# Fitting a minibinder to a bacterial mRNA interferase

How does a small protein grip a surface that is part oil and part salt? Our target, a bacterial mRNA interferase, presents aromatic and aliphatic side chains alongside charged residues and exposed backbone. A binder has to cover the nonpolar parts while compensating any polar group it deprives of water.

The target sequence: MQIRRGDVFFCNLDPTFGHEQRGTRPVVVLQNDIANDKLNTVMVAPLTSNLKAKGYLLTVFVEAKHSGLPKDSVILLFQIRTIDKRRLERKITHLDDTIMKQVDRAIHIAFAL

The starting minibinder: DDDDYFESEKDEKEMKRRGEYMKGALAYIKRKLAESGEELTLSILRKLAAEFFSENGISLEEDPIAAEVFEHLGELFLKYEAIKKNQ

The predicted pose of the binder on its target:
């Protein structure tokens, strides 16, 4: 299975948060492709279709129409984590460079003075 | 049945709490750096994040959400550093 930055997968995020996470949740790959080819781990951020999340710091709104996602979604960069690649299951879509540039901008802005 | 990933109300409250911790920690870090004039490093970020939680009475040992945010801050900083290097 080839993994590229901007790919969105269903991911098994069991069970570290003590809440009902039912095995799969969409995540977007943030890690660059050199690391994706070499490491057993991958840096990801989850997505949610709960659009109330748009108001939080470190989020990026993604329209279903422009992304191949089944619903309008929010990337939750404040929940960034590194996981084993084997937790990635079914690929849903690939987010284009426009969306991934917004991701990088959100991270940059969070640390700018 | 396809692609239903809505979260419960409980998940929403935890997501909000993670976001509030992240926002508070970043604001605290930025304020302290403005006062000191120091350049942000991973070591300083971790020190200031721990101070933020401590001053707000939040135990990283007893609050697993705070512990996760503390780790997420470190990962965010590493990604930020990688973005900066490509400029």
């Amino acid at each position: 299975m080839q993994i590229r930055r901007g790919d969105v997968f269903f991911c098994n995020l069991d069970p570290t948060f003590g809440h009902e996470q039912r095995g799969t949740r969409p995540v977007v790959v943030l890690q660059n492709d050199i690391a994706n080819d070499k490491l057993n781990t991958v840096m990801v951020a989850p997505l949610t279709s709960n659009l109330k999340a748009k108001g939080y710091l470190l989020t990026v709104f993604v329209e279903a129409k422009h992304s191949g996602l089944p619903k309008d979604s929010v990337i939750l960069l404040f929940q960034i984590r590194t996981i084993d690649k084997r937790r990635l299951e079914r690929k849903i879509t690939h987010l284009d460079d426009t969306i991934m540039k917004q991701v990088d901008r959100a991270i940059h802005i969070a640390f700018a003075l | 049945d396809d692609d239903d990933y809505f979260e419960s109300e409980k998940d929403e409250k935890e997501m909000k709490r993670r976001g509030e911790y992240m926002k508070g920690a970043l604001a605290y870090i930025k304020r302290k750096l403005a006062e000191s004039g120091e350049e942000l490093t991973l070591s300083i970020l971790r020190k200031l994040a721990a101070e933020f939680f401590s001053e707000n009475g939040i135990s990283l040992e007893e609050d697993p959400i705070a512990a996760e945010v503390f780790e997420h801050l470190g990962e965010l900083f590493l990604k930020y550093e990688a973005i900066k290097k490509n400029q």

Nothing here is measured: every structure is computed, and every effect comes from comparing predicted interfaces. Each design makes one replacement in the current lead, the best binder so far.

## 1. D3W

We begin with D3W, which is predicted to leave binding about the same. In the binder's N-terminal loop, Asp3 only grazes the target's Pro70 and Lys71. Tryptophan settles against the target's Val8, Pro26, Leu69, Pro70, Lys71 and Ile92 and hydrogen-bonds to its Ser73. Meanwhile, binder Glu12 loses a salt bridge to target Lys52, perhaps offsetting the gain. We keep aspartate.

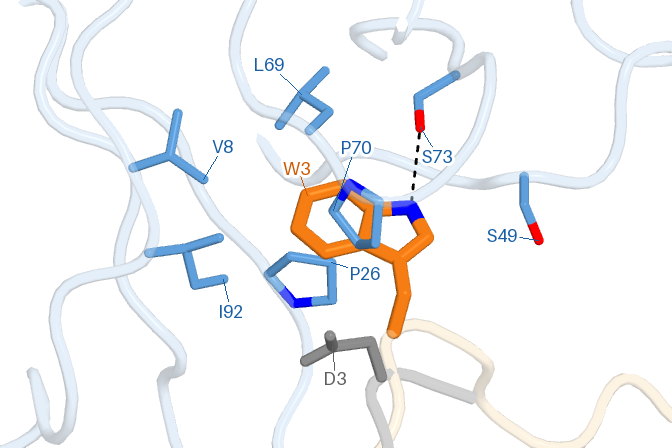
D3W, with the old side chain gray, the new one orange, and target residues including Pro26, Pro70 and Ile92 blue. In every panel, a dashed line is a polar contact in that particular model; the text goes by what most predictions agree on, which may be fewer bonds.

## 2. E68Q

E68Q is predicted to weaken binding sharply. Glu68, in the binder's third helix, merely brushes target Phe17, yet with glutamine the complex has no reliable pose. The charge may matter, but that faint contact cannot explain the result. Glutamate stays.

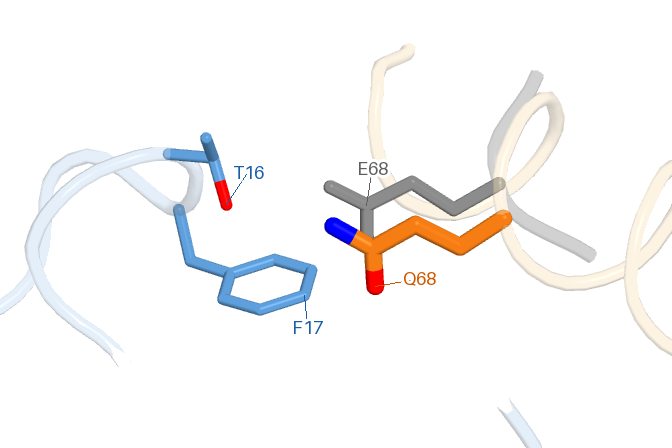
E68Q laid onto the earlier pose, near target Thr16 and Phe17.

## 3. F6W

With F6W, predicted binding hardly moves. The binder's loop residue Phe6 rests on target Asn50, while tryptophan only skims the target's Arg25 and Ser49. These polar neighbors seem to offer a larger ring little to bury itself in, and the lead is unchanged.

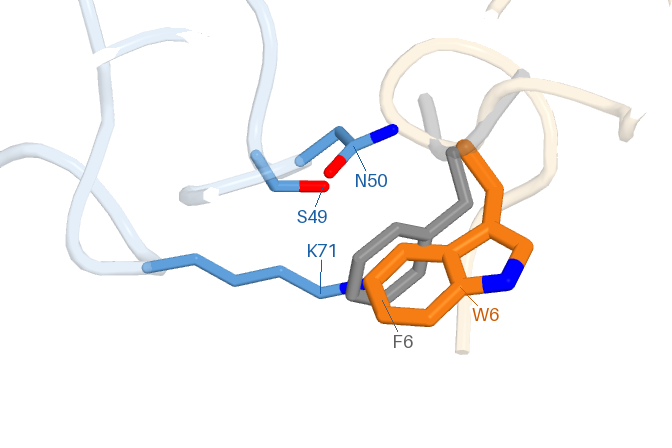
F6W near target Ser49, Asn50 and Lys71.

## 4. L45F

L45F is expected to weaken binding. In the binder's second helix, either side chain touches target Phe111. With phenylalanine, however, binder Leu40 leaves that ring, and binder Lys30 loses its hydrogen bond to the backbone of target Ala112. The extra bulk probably displaces its neighbors, so we retain leucine.

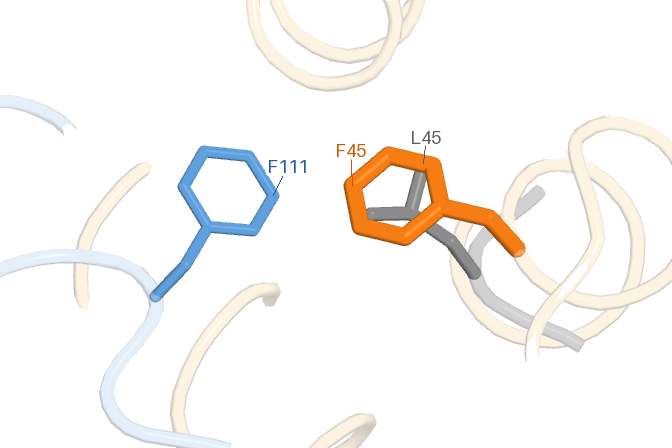
L45F beside target Phe111.

## 5. L76I

For L76I, the prediction is weaker binding. Leu76 of the binder's third helix nestles among the target's Leu58, Ile80, Ile107 and Phe111. Isoleucine trades Ile107 for target Phe78. The two side chains are isomers, so shape is the likely issue: branching nearer the backbone may suit this pocket less well. Leucine remains.

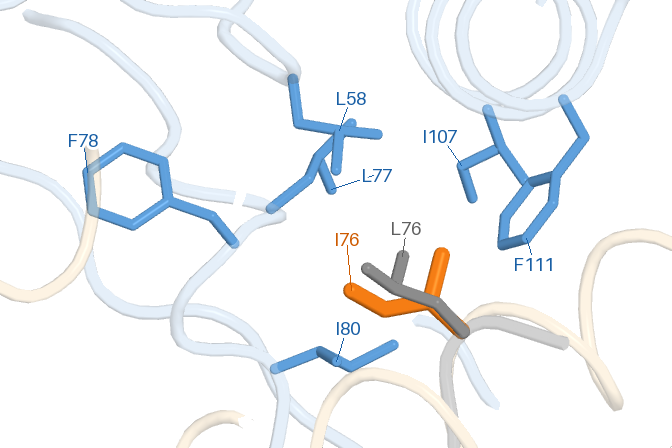
L76I among target Leu58, Phe78, Ile80, Ile107 and Phe111.

## 6. H72L

Predicted binding weakens with H72L. His72, in the binder's third helix, hydrogen-bonds to the backbone of target Phe78 and Ile80. Leucine fits against the same stretch but cannot make those bonds, plausibly leaving polar backbone covered and unpaired. Binder Glu12, Leu40 and Glu75 lose contacts too. We hold on to histidine.

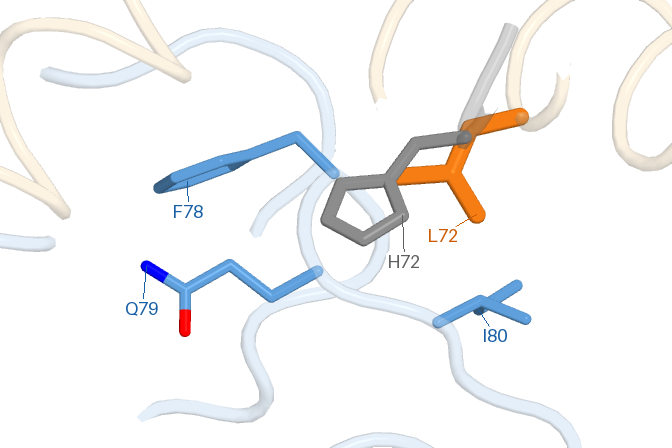
H72L against target Phe78, Gln79 and Ile80.

## 7. Y80H

Y80H brings a large predicted weakening of binding. Tyr80, on the binder's third helix, lies against target His108 and Phe111. Histidine yields no trustworthy pose, so we can only infer that its smaller, more polar ring covers this patch poorly. Tyrosine stays.

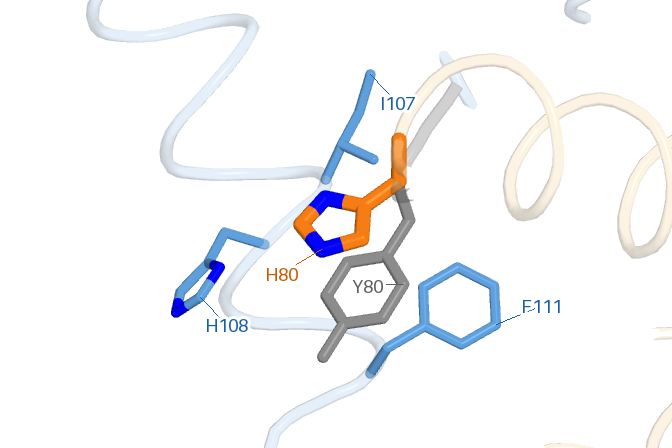
Y80H laid onto the earlier pose, with target Ile107, His108 and Phe111.

## 8. E75N

Next is E75N, which is predicted to weaken binding greatly. From the binder's third helix, Glu75 touches target Arg81 and hydrogen-bonds to both backbone and side chain of target Thr82. With asparagine, the placement of the binder becomes uncertain. A shorter, neutral side chain may fail to sustain these bonds, though length and charge cannot be separated here. We keep glutamate.

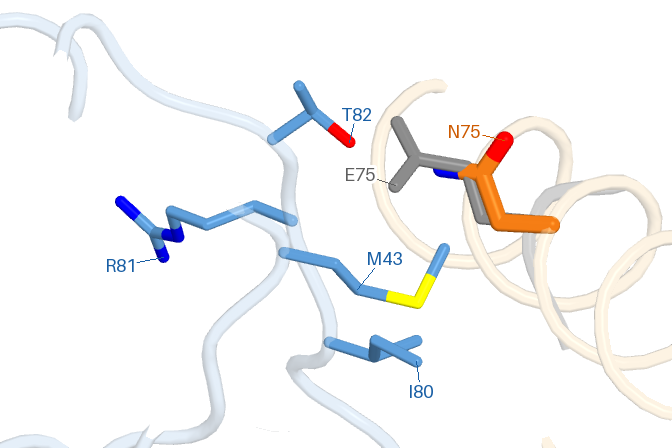
E75N laid onto the earlier pose, with target Ile80, Arg81 and Thr82.

## 9. F6Y

F6Y makes no appreciable difference to predicted binding. Like tryptophan, tyrosine gives up the loop's contact with target Asn50 and just grazes the target's Arg25 and Ser49. Its hydroxyl finds no steady partner, and phenylalanine remains.

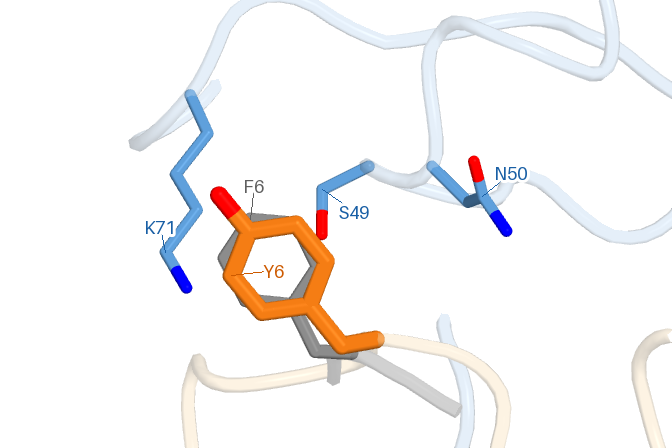
F6Y near target Ser49, Asn50 and Lys71.

## 10. Y80M

Binding is predicted to be far weaker with Y80M. Methionine still reaches target Phe111 but no longer His108. Binder Lys30 also loses its backbone hydrogen bond, and binder Glu68 ends up near the like charge of target Glu20. Together with the histidine result, this suggests the position needs tyrosine's broad ring, which we retain.

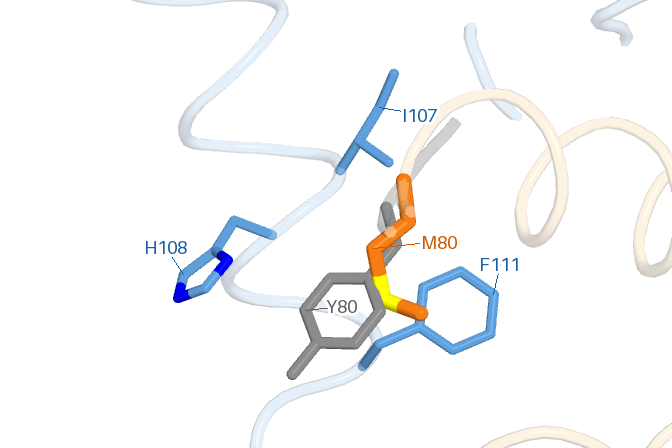
Y80M with target Ile107, His108 and Phe111.

## 11. R18Q

R18Q is predicted to strengthen binding. In the binder's first helix, Arg18 leans on target Phe78 and Gln79. Glutamine preserves that packing and adds a hydrogen bond to Gln79. An amide can both donate and accept hydrogen bonds, which probably makes it a better partner for the target's own amide. This design becomes the current lead.

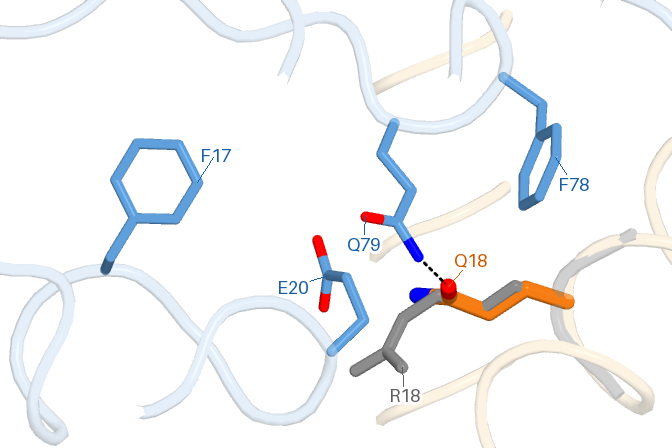
R18Q with target Phe17, Glu20, Phe78 and Gln79.

## 12. D3N

Predicted binding is essentially unchanged by D3N. Neither aspartate nor asparagine makes lasting contact with the target from this loop position, so the charge appears dispensable. We continue with the R18Q design.

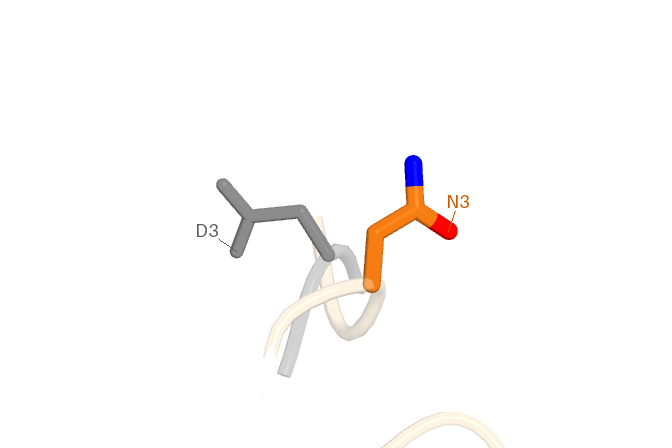
D3N, with no target residue near enough to be drawn.

## 13. G19A

With G19A, we get stronger predicted binding. Gly19, in the binder's first helix, scarcely meets target Phe78, whereas alanine's methyl group sits against both Tyr56 and Phe78 of the target. It likely fills a small gap, and alanine's greater preference for helices may help too. The current lead now carries R18Q and G19A.

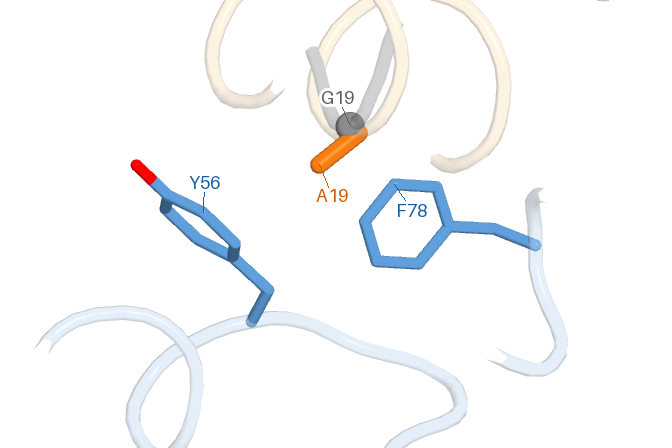
G19A beside target Tyr56 and Phe78.

## 14. M15D

The replacement M15D is expected to strengthen binding. Met15, in the binder's first helix, packs against the target's Ala53, Tyr56, Leu76 and Phe78. Aspartate exchanges that packing for a salt bridge with target Arg25 and a hydrogen bond to target Gln79.

The binder's N-terminal loop also gains contacts: Asp4 pairs with target Arg90 and touches target Ile92, while Phe6 forms a backbone-to-backbone hydrogen bond with target Thr24. Apparently these outweigh the lost packing, and M15D joins the current lead.

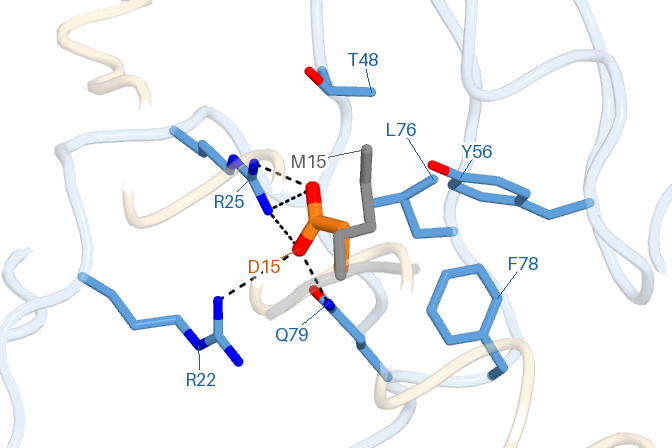
M15D among target Arg22, Arg25, Tyr56, Phe78 and Gln79.

## 15. F6L

F6L leaves predicted binding much as it was. Leucine lacks phenylalanine's packing on target Thr24 but preserves the backbone hydrogen bond to it. As with the aromatic replacements, the side chain at this loop position seems to matter little. The current lead stands.

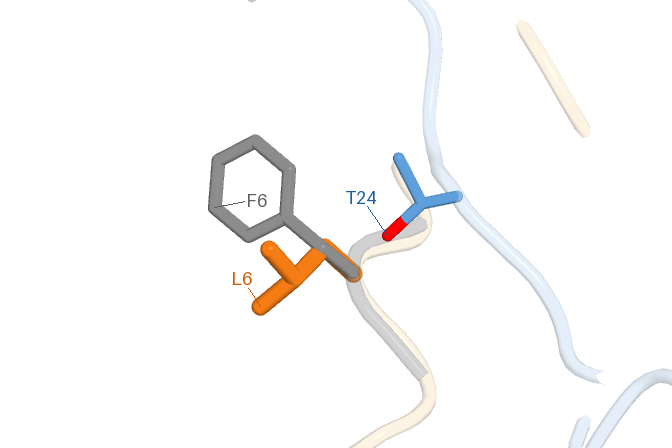
F6L beside target Thr24.

## 16. D15E

The prediction for D15E is a weakening of binding. Glutamate keeps the salt bridge with target Arg25 and touches target Leu76, but loses the hydrogen bond to target Gln79. The contacts that binder Asp4 and Phe6 gained with M15D disappear as well. Charge alone seems insufficient, and the added methylene may spoil the geometry. Aspartate stays.

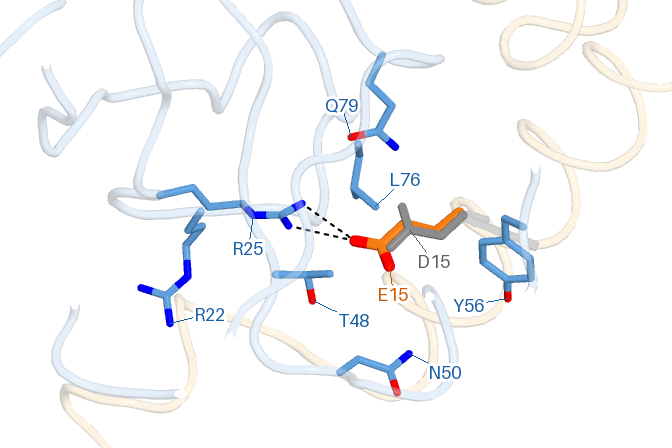
D15E with target Arg25, Leu76 and Gln79.

## 17. F77I

F77I is predicted to have little effect on binding. From the binder's third helix, isoleucine meets target Phe111 as phenylalanine does, although binder Lys30 slips off that ring. Nonpolar contact seems enough here, without aromaticity. With nothing gained, we keep phenylalanine.

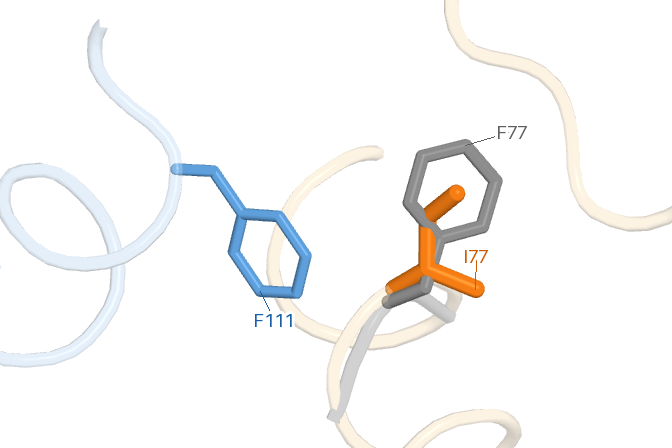
F77I beside target Phe111.

## 18. L76W

L76W is predicted to weaken binding severely. Tryptophan retains leucine's partners in the target pocket and adds Ala110, but the binder's distant Asp4, Phe6 and Glu7 each lose a contact. The large ring may keep the binder from seating properly. As with isoleucine, being nonpolar does not appear to ensure a fit, and leucine stays.

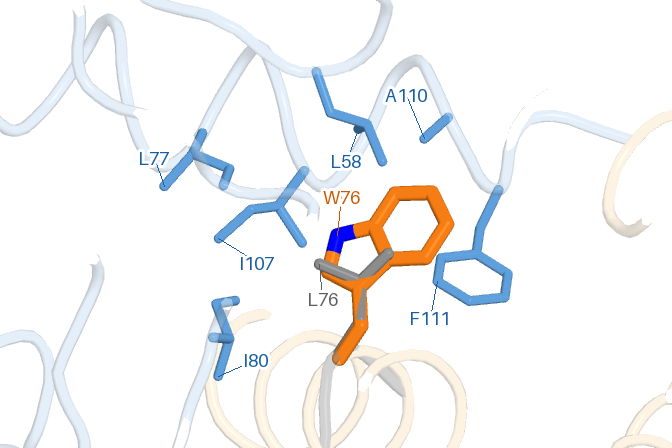
L76W among target Leu58, Ile80, Ile107, Ala110 and Phe111.

## What this target wants

The best design combines R18Q, G19A and M15D. Its modelled interface is confident, and it is predicted to bind far more strongly than the starting design.

Its sequence: DDDDYFESEKDEKEDKRQAEYMKGALAYIKRKLAESGEELTLSILRKLAAEFFSENGISLEEDPIAAEVFEHLGELFLKYEAIKKNQ

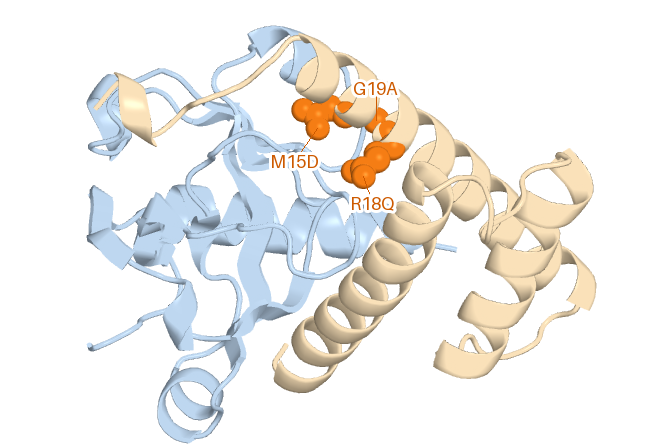
The final complex, with the target pale blue, the binder pale orange, and side chains differing from the start as orange spheres.

Around the target's Ile107, His108 and Phe111, the predictions favor closely fitted nonpolar packing: leucine at binder positions 45 and 76, and tyrosine at 80. They disfavor extra bulk at 45 or 76, branching near the backbone at 76, and smaller substitutes at 80.

Along the target's Phe78 to Thr82, they favor hydrogen-bonding partners, with histidine at binder position 72, glutamate at 75 and glutamine at 18. The binder's first helix also does best with a small methyl group at 19, against target Tyr56 and Phe78, and a short acid at 15, reaching target Arg25 and Gln79. They also favor keeping binder Glu68, which pairs with target Arg22 in the final model.

Binder positions 3, 6 and 77 tolerate the replacements tried. Elsewhere, the predictions argue against removing a well-paired polar group, and against assuming that a larger side chain will fit better simply because it touches more of the target.